Student: The target is a nuclear transport factor 2 family protein from Paenibacillus, and the site mixes exposed hydrophobic side chains with charges, across strands, loops and a helix. How can a nanobody cover the greasy parts while satisfying the polar ones?

The target sequence is: MVDVQLFLRRYNEVWNEPDAERRRRRIAELWTEEGAHYMETNAFVGHVAIEDRIRSTYERYVGTGEYIFEIDSSFNYHHDAVRLRWFMVPQSGGNVVAAGTVFILLDQYGRIQTDYQFSDAI

The starting nanobody is: EVQLVESGGGQVETGGSLRLSCQASGSLSDLSRVAWFRQRPGKEREFVATIFILFGSTTYGSSVKGRFTISRDNAKSTVYLQMNSLKPEDTAVYYCYARSGLSFSWGQGTQVTVSS

The predicted pose of the binder on its target:
Amino acid sequence: MVDVQLFLRRYNEVWNEPDAERRRRRIAELWTEEGAHYMETNAFVGHVAIEDRIRSTYERYVGTGEYIFEIDSSFNYHHDAVRLRWFMVPQSGGNVVAAGTVFILLDQYGRIQTDYQFSDAI
Amino acid sequence: EVQLVESGGGQVETGGSLRLSCQASGSLSDLSRVAWFRQRPGKEREFVATIFILFGSTTYGSSVKGRFTISRDNAKSTVYLQMNSLKPEDTAVYYCYARSGLSFSWGQGTQVTVSS
């Protein structure tokens, strides 16, 4: 039985994690070894590629002190699939500057086999 | 749009304590994050503390870590800021802030004054 709230917490935390070793560990806990992270224009397969993707995003947006990533309080989960919304927001508390949806396919142990990240209009 | 009502501000001596309350107009479960910010005289608004509603995790600004605690009561739709070991530097208007989806709200603020 997948603990979806724990999964969502870990997923949200990994995008905001400043420590490189902790980030790598959390990615290995979250994605299967052959796990795939798909964006509209790019694909990242395996822990190394996914870590590079998450690290560069952190450095560009969060590590500067400008933004933080949040997951919406609502989500859908059934048949080992999660649909969630994410937001990129100023750390100062202003308007959302980017938003999207992630569709996630989990294995029987609650690890990500494939996730699809979409950008949404705001 | 969620409405936020702050209370609990006032005057207190250095070393004292106050507890601020922020009551939300709806269920806290509809929010993603509730936070406290403050604006000290002549300064920009600064981050104080946050609680992520779904997870219950908290973070604090460096100037208040160890002295302030953010918490919540879901039944009362209320988030609290317990402020201990207060210093004159903590004198500010304290604002509650909440997010839901693309929306956010600020409270109107509550004054905290710490006398020496």
């Amino acid at each position: 039985m997948v603990d979806v709230q724990l999964f969502l917490r870990r997923y949200n935390e990994v995008w905001n994690e400043p420590d490189a070793e902790r980030r790598r560990r959390r990615i290995a806990e979250l994605w299967t070894e052959e796990g795939a992270h798909y964006m509209e224009t790019n694909a990242f397969v395996g822990h190394v590629a996914i870590e590079d993707r998450i690290r560069s995003t952190y450095e560009r947006y969060v590590g500067t002190g400008e933004y933080i990533f949040e997951i919406d309080s609502s989500f859908n989960y059934h048949h080992d699939a999660v649909r969630l919304r994410w937001f990129m927001v100023p750390q100062s508390g202003g308007n959302v500057v980017a938003a999207g949806t992630v569709f996630i396919l989990l294995d029987q142990y609650g690890r990500i086999q494939t996730d699809y990240q979409f950008s949404d209009a705001i | 749009e969620v409405q936020l009502v702050e209370s609990g501000g006032g005057q207190v001596e250095t070393g004292g304590s106050l507890r601020l309350s922020c009551q939300a107009s709806g269920s806290l479960s509809d929010l993603s994050r509730v936070a406290w910010f403050r604006q000290r005289p002549g300064k920009e608004r600064e981050f104080v503390a946050t609680i992520f509603i779904l997870f219950g995790s908290t973070t604090y600004g460096s100037s208040v870590k160890g002295r302030f605690t953010i918490s919540r009561d879901n039944a009362k739709s209320t988030v609290y800021l317990q402020m201990n070991s207060l210093k004159p530097e903590d004198t500010a208007v304290y604002y509650c802030y909440a997010r839901s989806g693309l929306s956010f709200s600020w409270g109107q603020g509550t004054q905290v004054t710490v006398s020496s």

Tutor: We can follow that through swaps in the nanobody, numbering each chain sequentially rather than by an antibody scheme. Every structure and outcome here is computed, and none is measured.

Student: The binder's F55, in CDR2, rests on the target's helix at L8, R9 and N12. Is binding lost with F55P?

Tutor: Yes, predicted binding declines, and no reliable pose emerges. Proline probably cannot cover the helix as an aromatic ring does, and it constrains the loop.

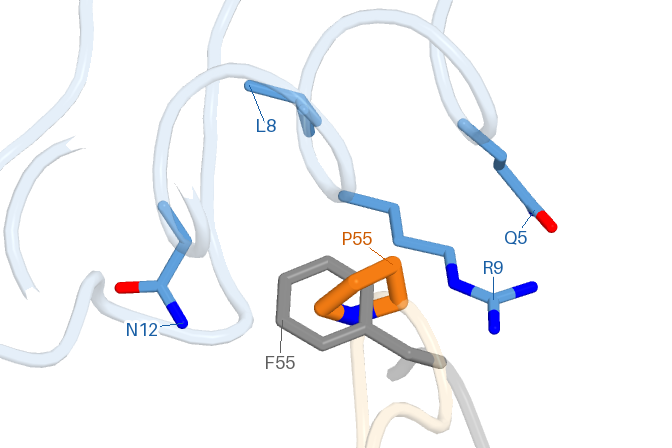
F55P beside the target's Q5, L8, R9 and N12, with the old side chain gray, the new one orange and target residues blue. These views use one predicted model apiece and draw its polar contacts as dashes; the text counts only contacts that most of the models share.

Student: In CDR1, D30 makes a backbone hydrogen bond to the target's S73. Predict the consequence of D30S.

Tutor: Probably stronger engagement, so this becomes the working design. Serine only grazes S73, so contacts don't explain the gain. Removing negative charge near the target's acidic D72 and E70 may help.

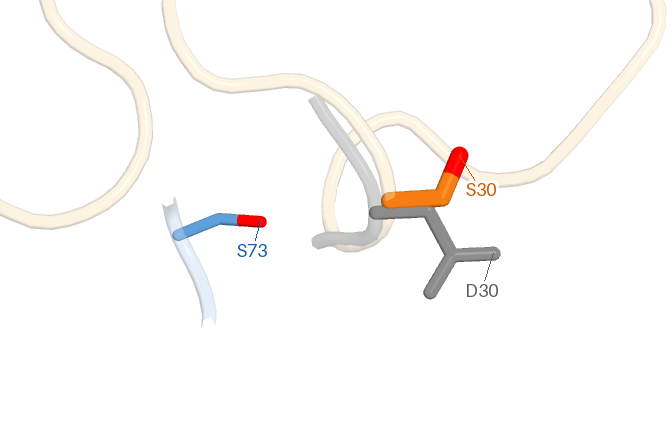
D30S beside the target's S73.

Student: F55 here touches the target's L8, R9, N12 and I71. Would the F55Y variant outcompete the working design?

Tutor: Plausibly not; they look evenly matched, and phenylalanine stays. Tyrosine still lies against R9 and N12 and hydrogen-bonds to N12, perhaps offsetting its lost contact with L8 and I71.

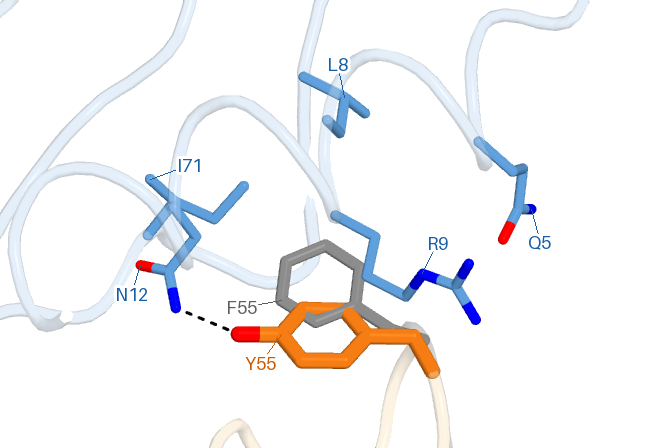
F55Y with the target's L8, R9, N12 and I71.

Student: L102, in CDR3, sits against the target's F87 and V96. Any binding benefit from L102F?

Tutor: Yes, a predicted benefit, and it joins D30S in the working design. The ring keeps those neighbors and also reaches A99 and I122, probably covering this hydrophobic patch more fully.

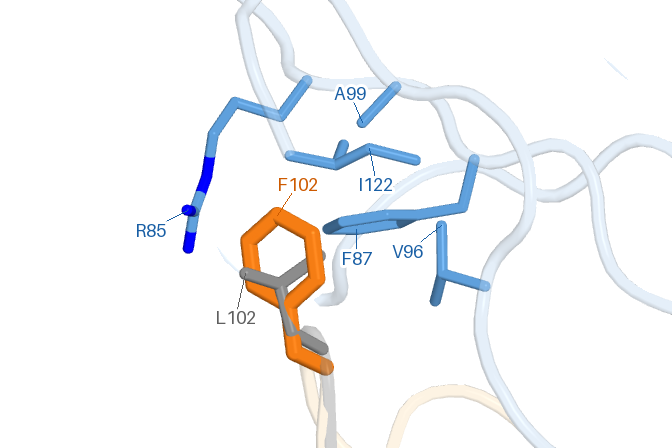
L102F among the target's F87, V96, A99 and I122.

Student: S32, in CDR1, brushes the target's E70, I71 and S73. How should S32Y rank against the working design?

Tutor: Far below it in predicted binding. There is no dependable pose to inspect, but a large ring may not fit so close to the target's strand.

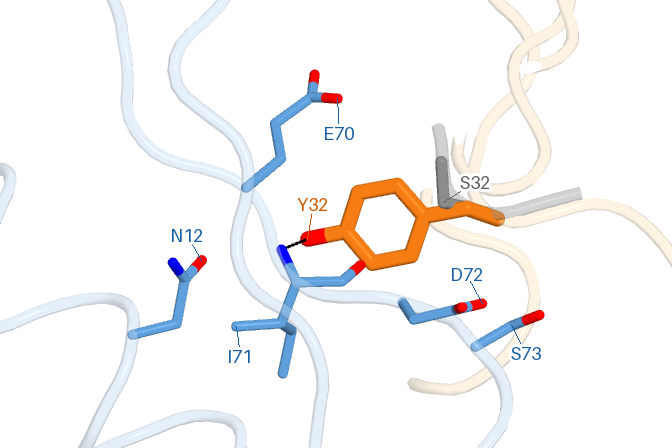
S32Y near the target's E70, I71 and S73.

Student: F52, in CDR2, leans on the target's E70. Is this binder improved by F52K?

Tutor: It appears not; predicted binding worsens. Lysine hydrogen-bonds to the target's N12 instead of pairing with E70. Contacts shift elsewhere too, and the binder's R99 loses its salt bridge to E70. The ring may help hold that arrangement together.

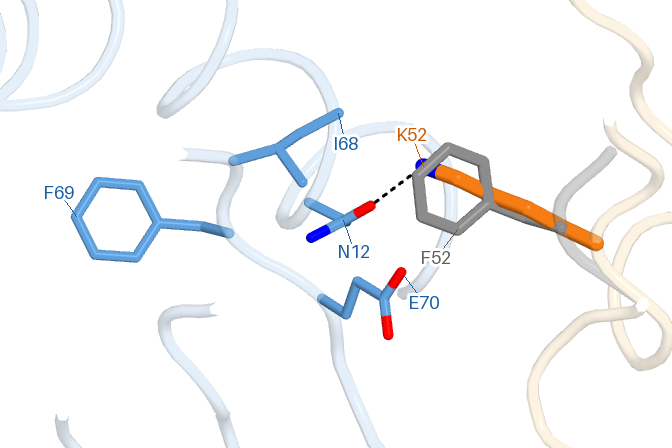
F52K with the target's N12, I68 and E70.

Student: L31, in CDR1, has only glancing contact with the target's S73. Is binding lost with L31G?

Tutor: Yes, it is predicted to decline. Glycine skims D72 and S73, and neighboring binder residues even gain contacts, so the interface offers no clear explanation. Leucine may support the loop's shape, which glycine would loosen.

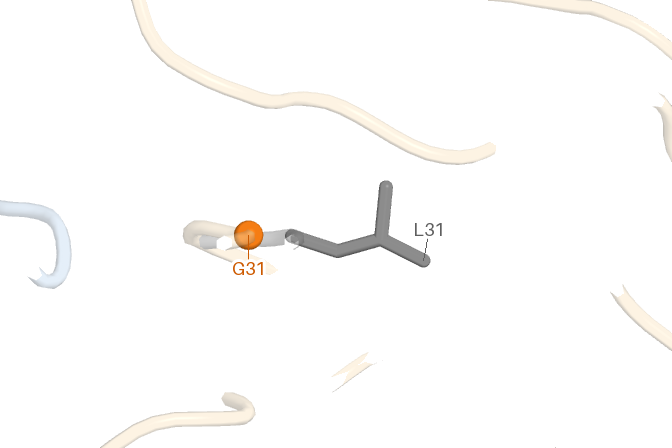
L31G, with no target residue near enough to be drawn.

Student: L54, in CDR2, lies against the target's F75. What do you predict for L54R?

Tutor: Probably weaker engagement. Arginine still touches F75 and hydrogen-bonds to the backbone of S73, but the binder's R99 loses its packing against E70. A compact hydrophobic side chain seems to suit this spot better than a long charged one.

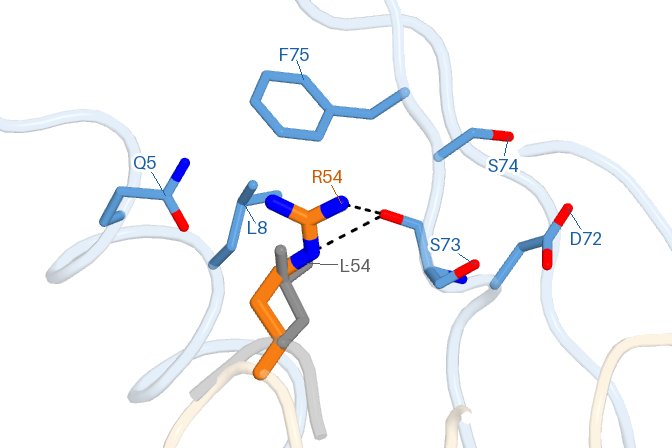
L54R beside the target's S73 and F75.

Student: S30 and S32 lightly touch the target around S73. In CDR3, Y97 meets the target's G93 and hydrogen-bonds to the G94 backbone, while G101 grazes D72, F87 and V96. Would S30H+S32D+Y97R+G101S outcompete the working design?

Tutor: No, it is predicted to lose by a wide margin, with no trustworthy pose. An aspartate near the target's E70 or the loss of the tyrosine could be responsible, but the swaps can't be separated.

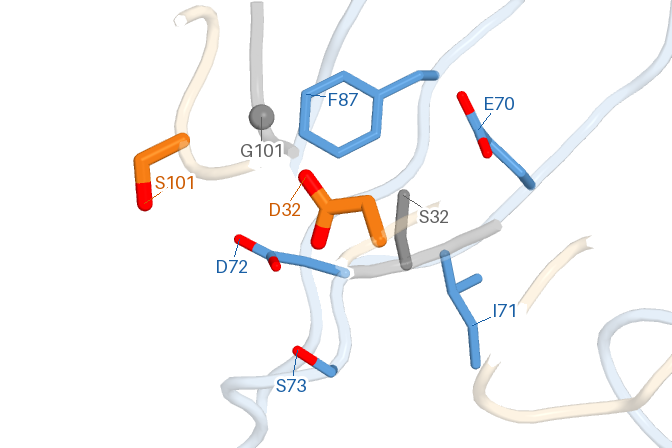
The S32D and G101S swaps near the target's E70, D72, S73 and F87.

Student: F55 covers the target's helix, S57 touches its R9, and Y97 holds its G93 and G94. R99, in CDR3, contacts the target's V89 and forms the salt bridge with E70. Any benefit from F55P+S57P+Y97L+R99N?

Tutor: None. It's a large predicted liability, and the model settles on no clear pose. F55P was already unfavorable alone, and the salt bridge is no longer possible, though each swap's share is unknown.

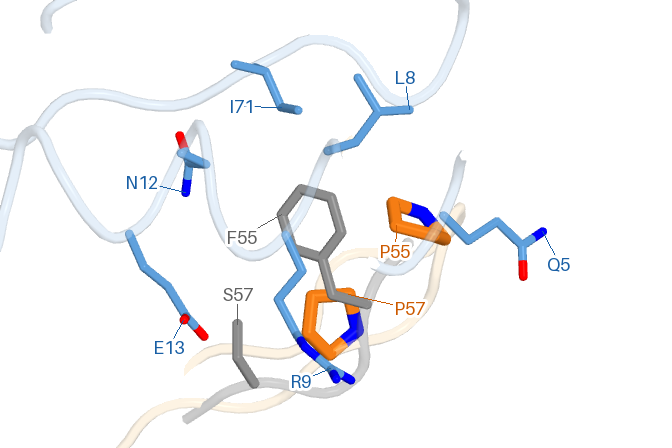
The F55P and S57P swaps by the target's L8, R9, N12 and E13.

Student: Take R99 alone, with its contacts to the target's E70 and V89. Where should R99W rank?

Tutor: Far below the working design in the predictions, with no credible pose. Tryptophan lacks the charge to pair with E70, and its rigid bulk probably fits poorly where a flexible chain lay.

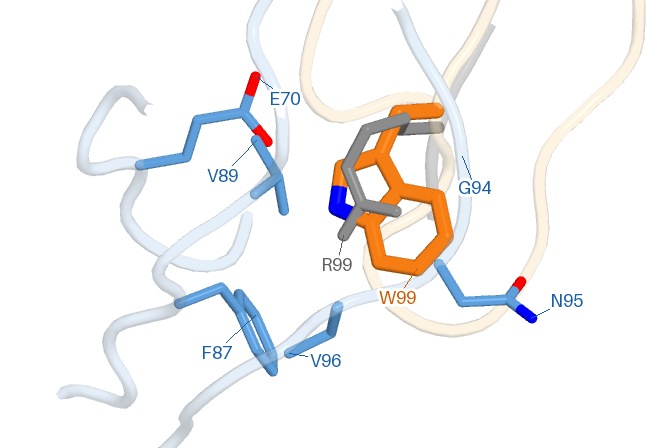
R99W with the target's E70, F87 and V89.

Student: F102 spans the target's F87, V96, A99 and I122. Is the binder improved by F102I?

Tutor: It appears not; modelled binding worsens. Isoleucine keeps only V96, and the binder's F52 slips off E70. Since leucine also trailed phenylalanine, the patch seems to need the ring's reach as well as hydrophobicity.

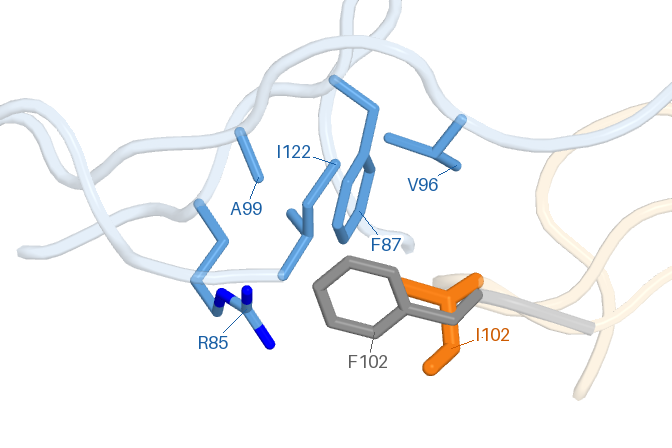
F102I among the target's F87, V96, A99 and I122.

Student: S30 grazes the target's S73, F55 and S57 meet its helix, and F102 covers its hydrophobic patch. Is binding lost with S30A+F55Y+S57W+F102A?

Tutor: Yes, predicted binding falls sharply, leaving no reliable pose. F55Y was neutral alone. Shrinking F102 is a natural suspect, but the bulky tryptophan or S30A could contribute.

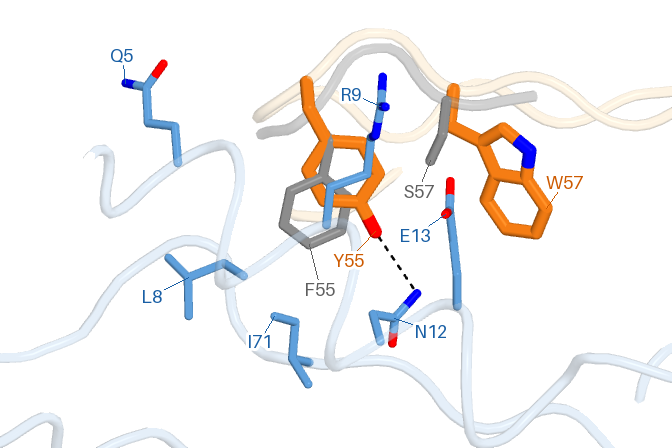
The F55Y and S57W swaps beside the target's R9, N12 and E13.

Student: F55 still contacts the target's L8, R9, N12 and I71. Predict the consequence of F55Y alone, now that F102 is present.

Tutor: Probably no change in engagement, so the working design stands. Tyrosine again appears to trade hydrophobic contact for a hydrogen bond to N12.

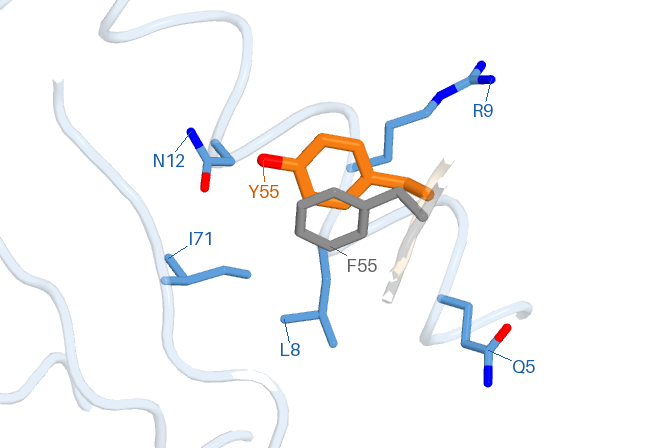
F55Y against the target's L8, R9, N12 and I71.

Student: Would R99H, replacing the arginine that pairs with the target's E70 and touches V89, outcompete the working design?

Tutor: No, plausibly it would lose. Histidine touches both residues and hydrogen-bonds to E70, but the salt bridge is gone. The binder's R33 gains packing against E70 while F52 loses it. A mostly neutral ring seems a poor substitute for a full positive charge.

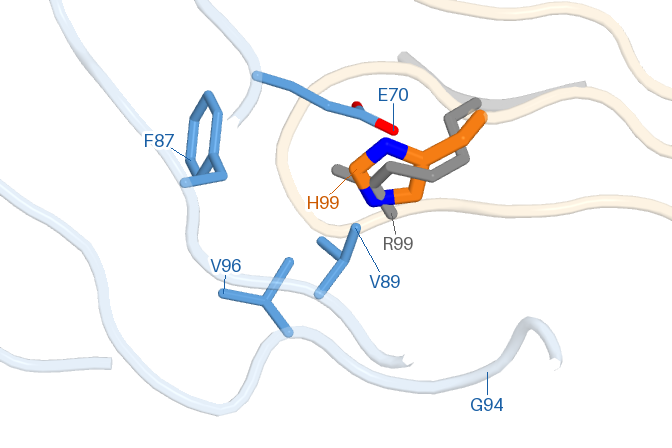
R99H near the target's E70 and V89.

Student: S32 brushes the target's E70, I71 and S73, and F55 sits on its helix. S100 and S103, in CDR3, make no lasting target contact. Any benefit from S32V+F55Y+S100E+S103G?

Tutor: Yes, a large predicted benefit, and all of these swaps enter the working design. V32 rests against the target's E70, and Y55 hydrogen-bonds to N12. Elsewhere, the binder's R33 adds packing against E70, S57 hydrogen-bonds to E13, and the S30 backbone bonds to S73.

Valine may fill a space too tight for tyrosine. E100 and G103 still make no steady contact but could alter the loop's shape. F55Y was neutral alone, and no single swap can take the credit.

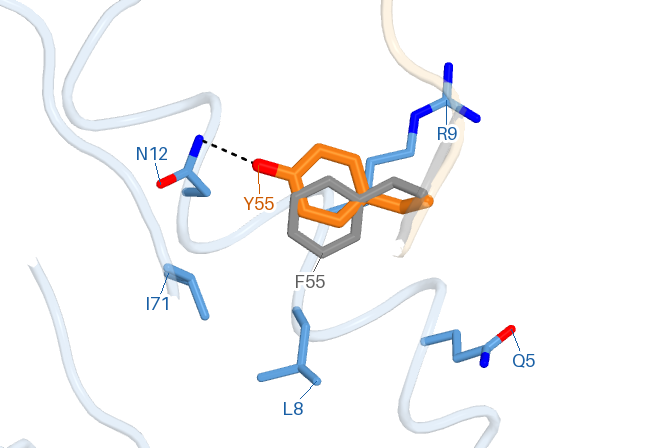
The F55Y swap with the target's L8, R9, N12 and I71.

Student: Which design is best overall?

Tutor: That one, D30S+S32V+F55Y+S100E+L102F+S103G, which is predicted to bind far better than the start, with a confidently modelled interface.

Its sequence is: EVQLVESGGGQVETGGSLRLSCQASGSLSSLVRVAWFRQRPGKEREFVATIFILYGSTTYGSSVKGRFTISRDNAKSTVYLQMNSLKPEDTAVYYCYAREGFGFSWGQGTQVTVSS

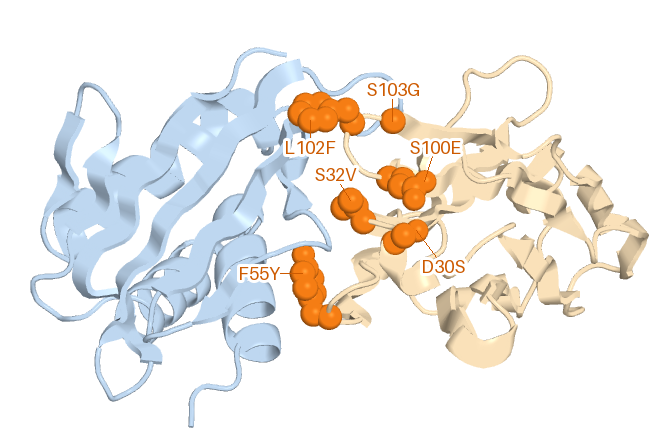
The whole final complex, with the target pale blue, the binder pale orange and side chains that differ from the start as orange spheres.

Student: So what does this target want from a binder?

Tutor: The predictions favor surrounding the target's E70 with arginines at binder positions 99 and 33, plus phenylalanine at 52. They favor phenylalanine at 102 for the patch formed by the target's F87, V96, A99 and I122, and either phenylalanine or tyrosine at 55 for the helix. Leucine suits 54, against the target's F75, and also 31, perhaps as loop support. Serine is preferred to aspartate at 30, and valine fits at 32, though it appears only in combination. The binder's F37, Y97 and F104 line the target's loop from Q91 to N95, but none is tested alone.

The predictions disfavor proline at 55, a large ring at 32, glycine at 31, positive charge at 52 or 54, smaller side chains at 102, and giving up the arginine at 99. A new hydrogen bond alone is no sign of improvement, especially when it costs packing or a salt bridge.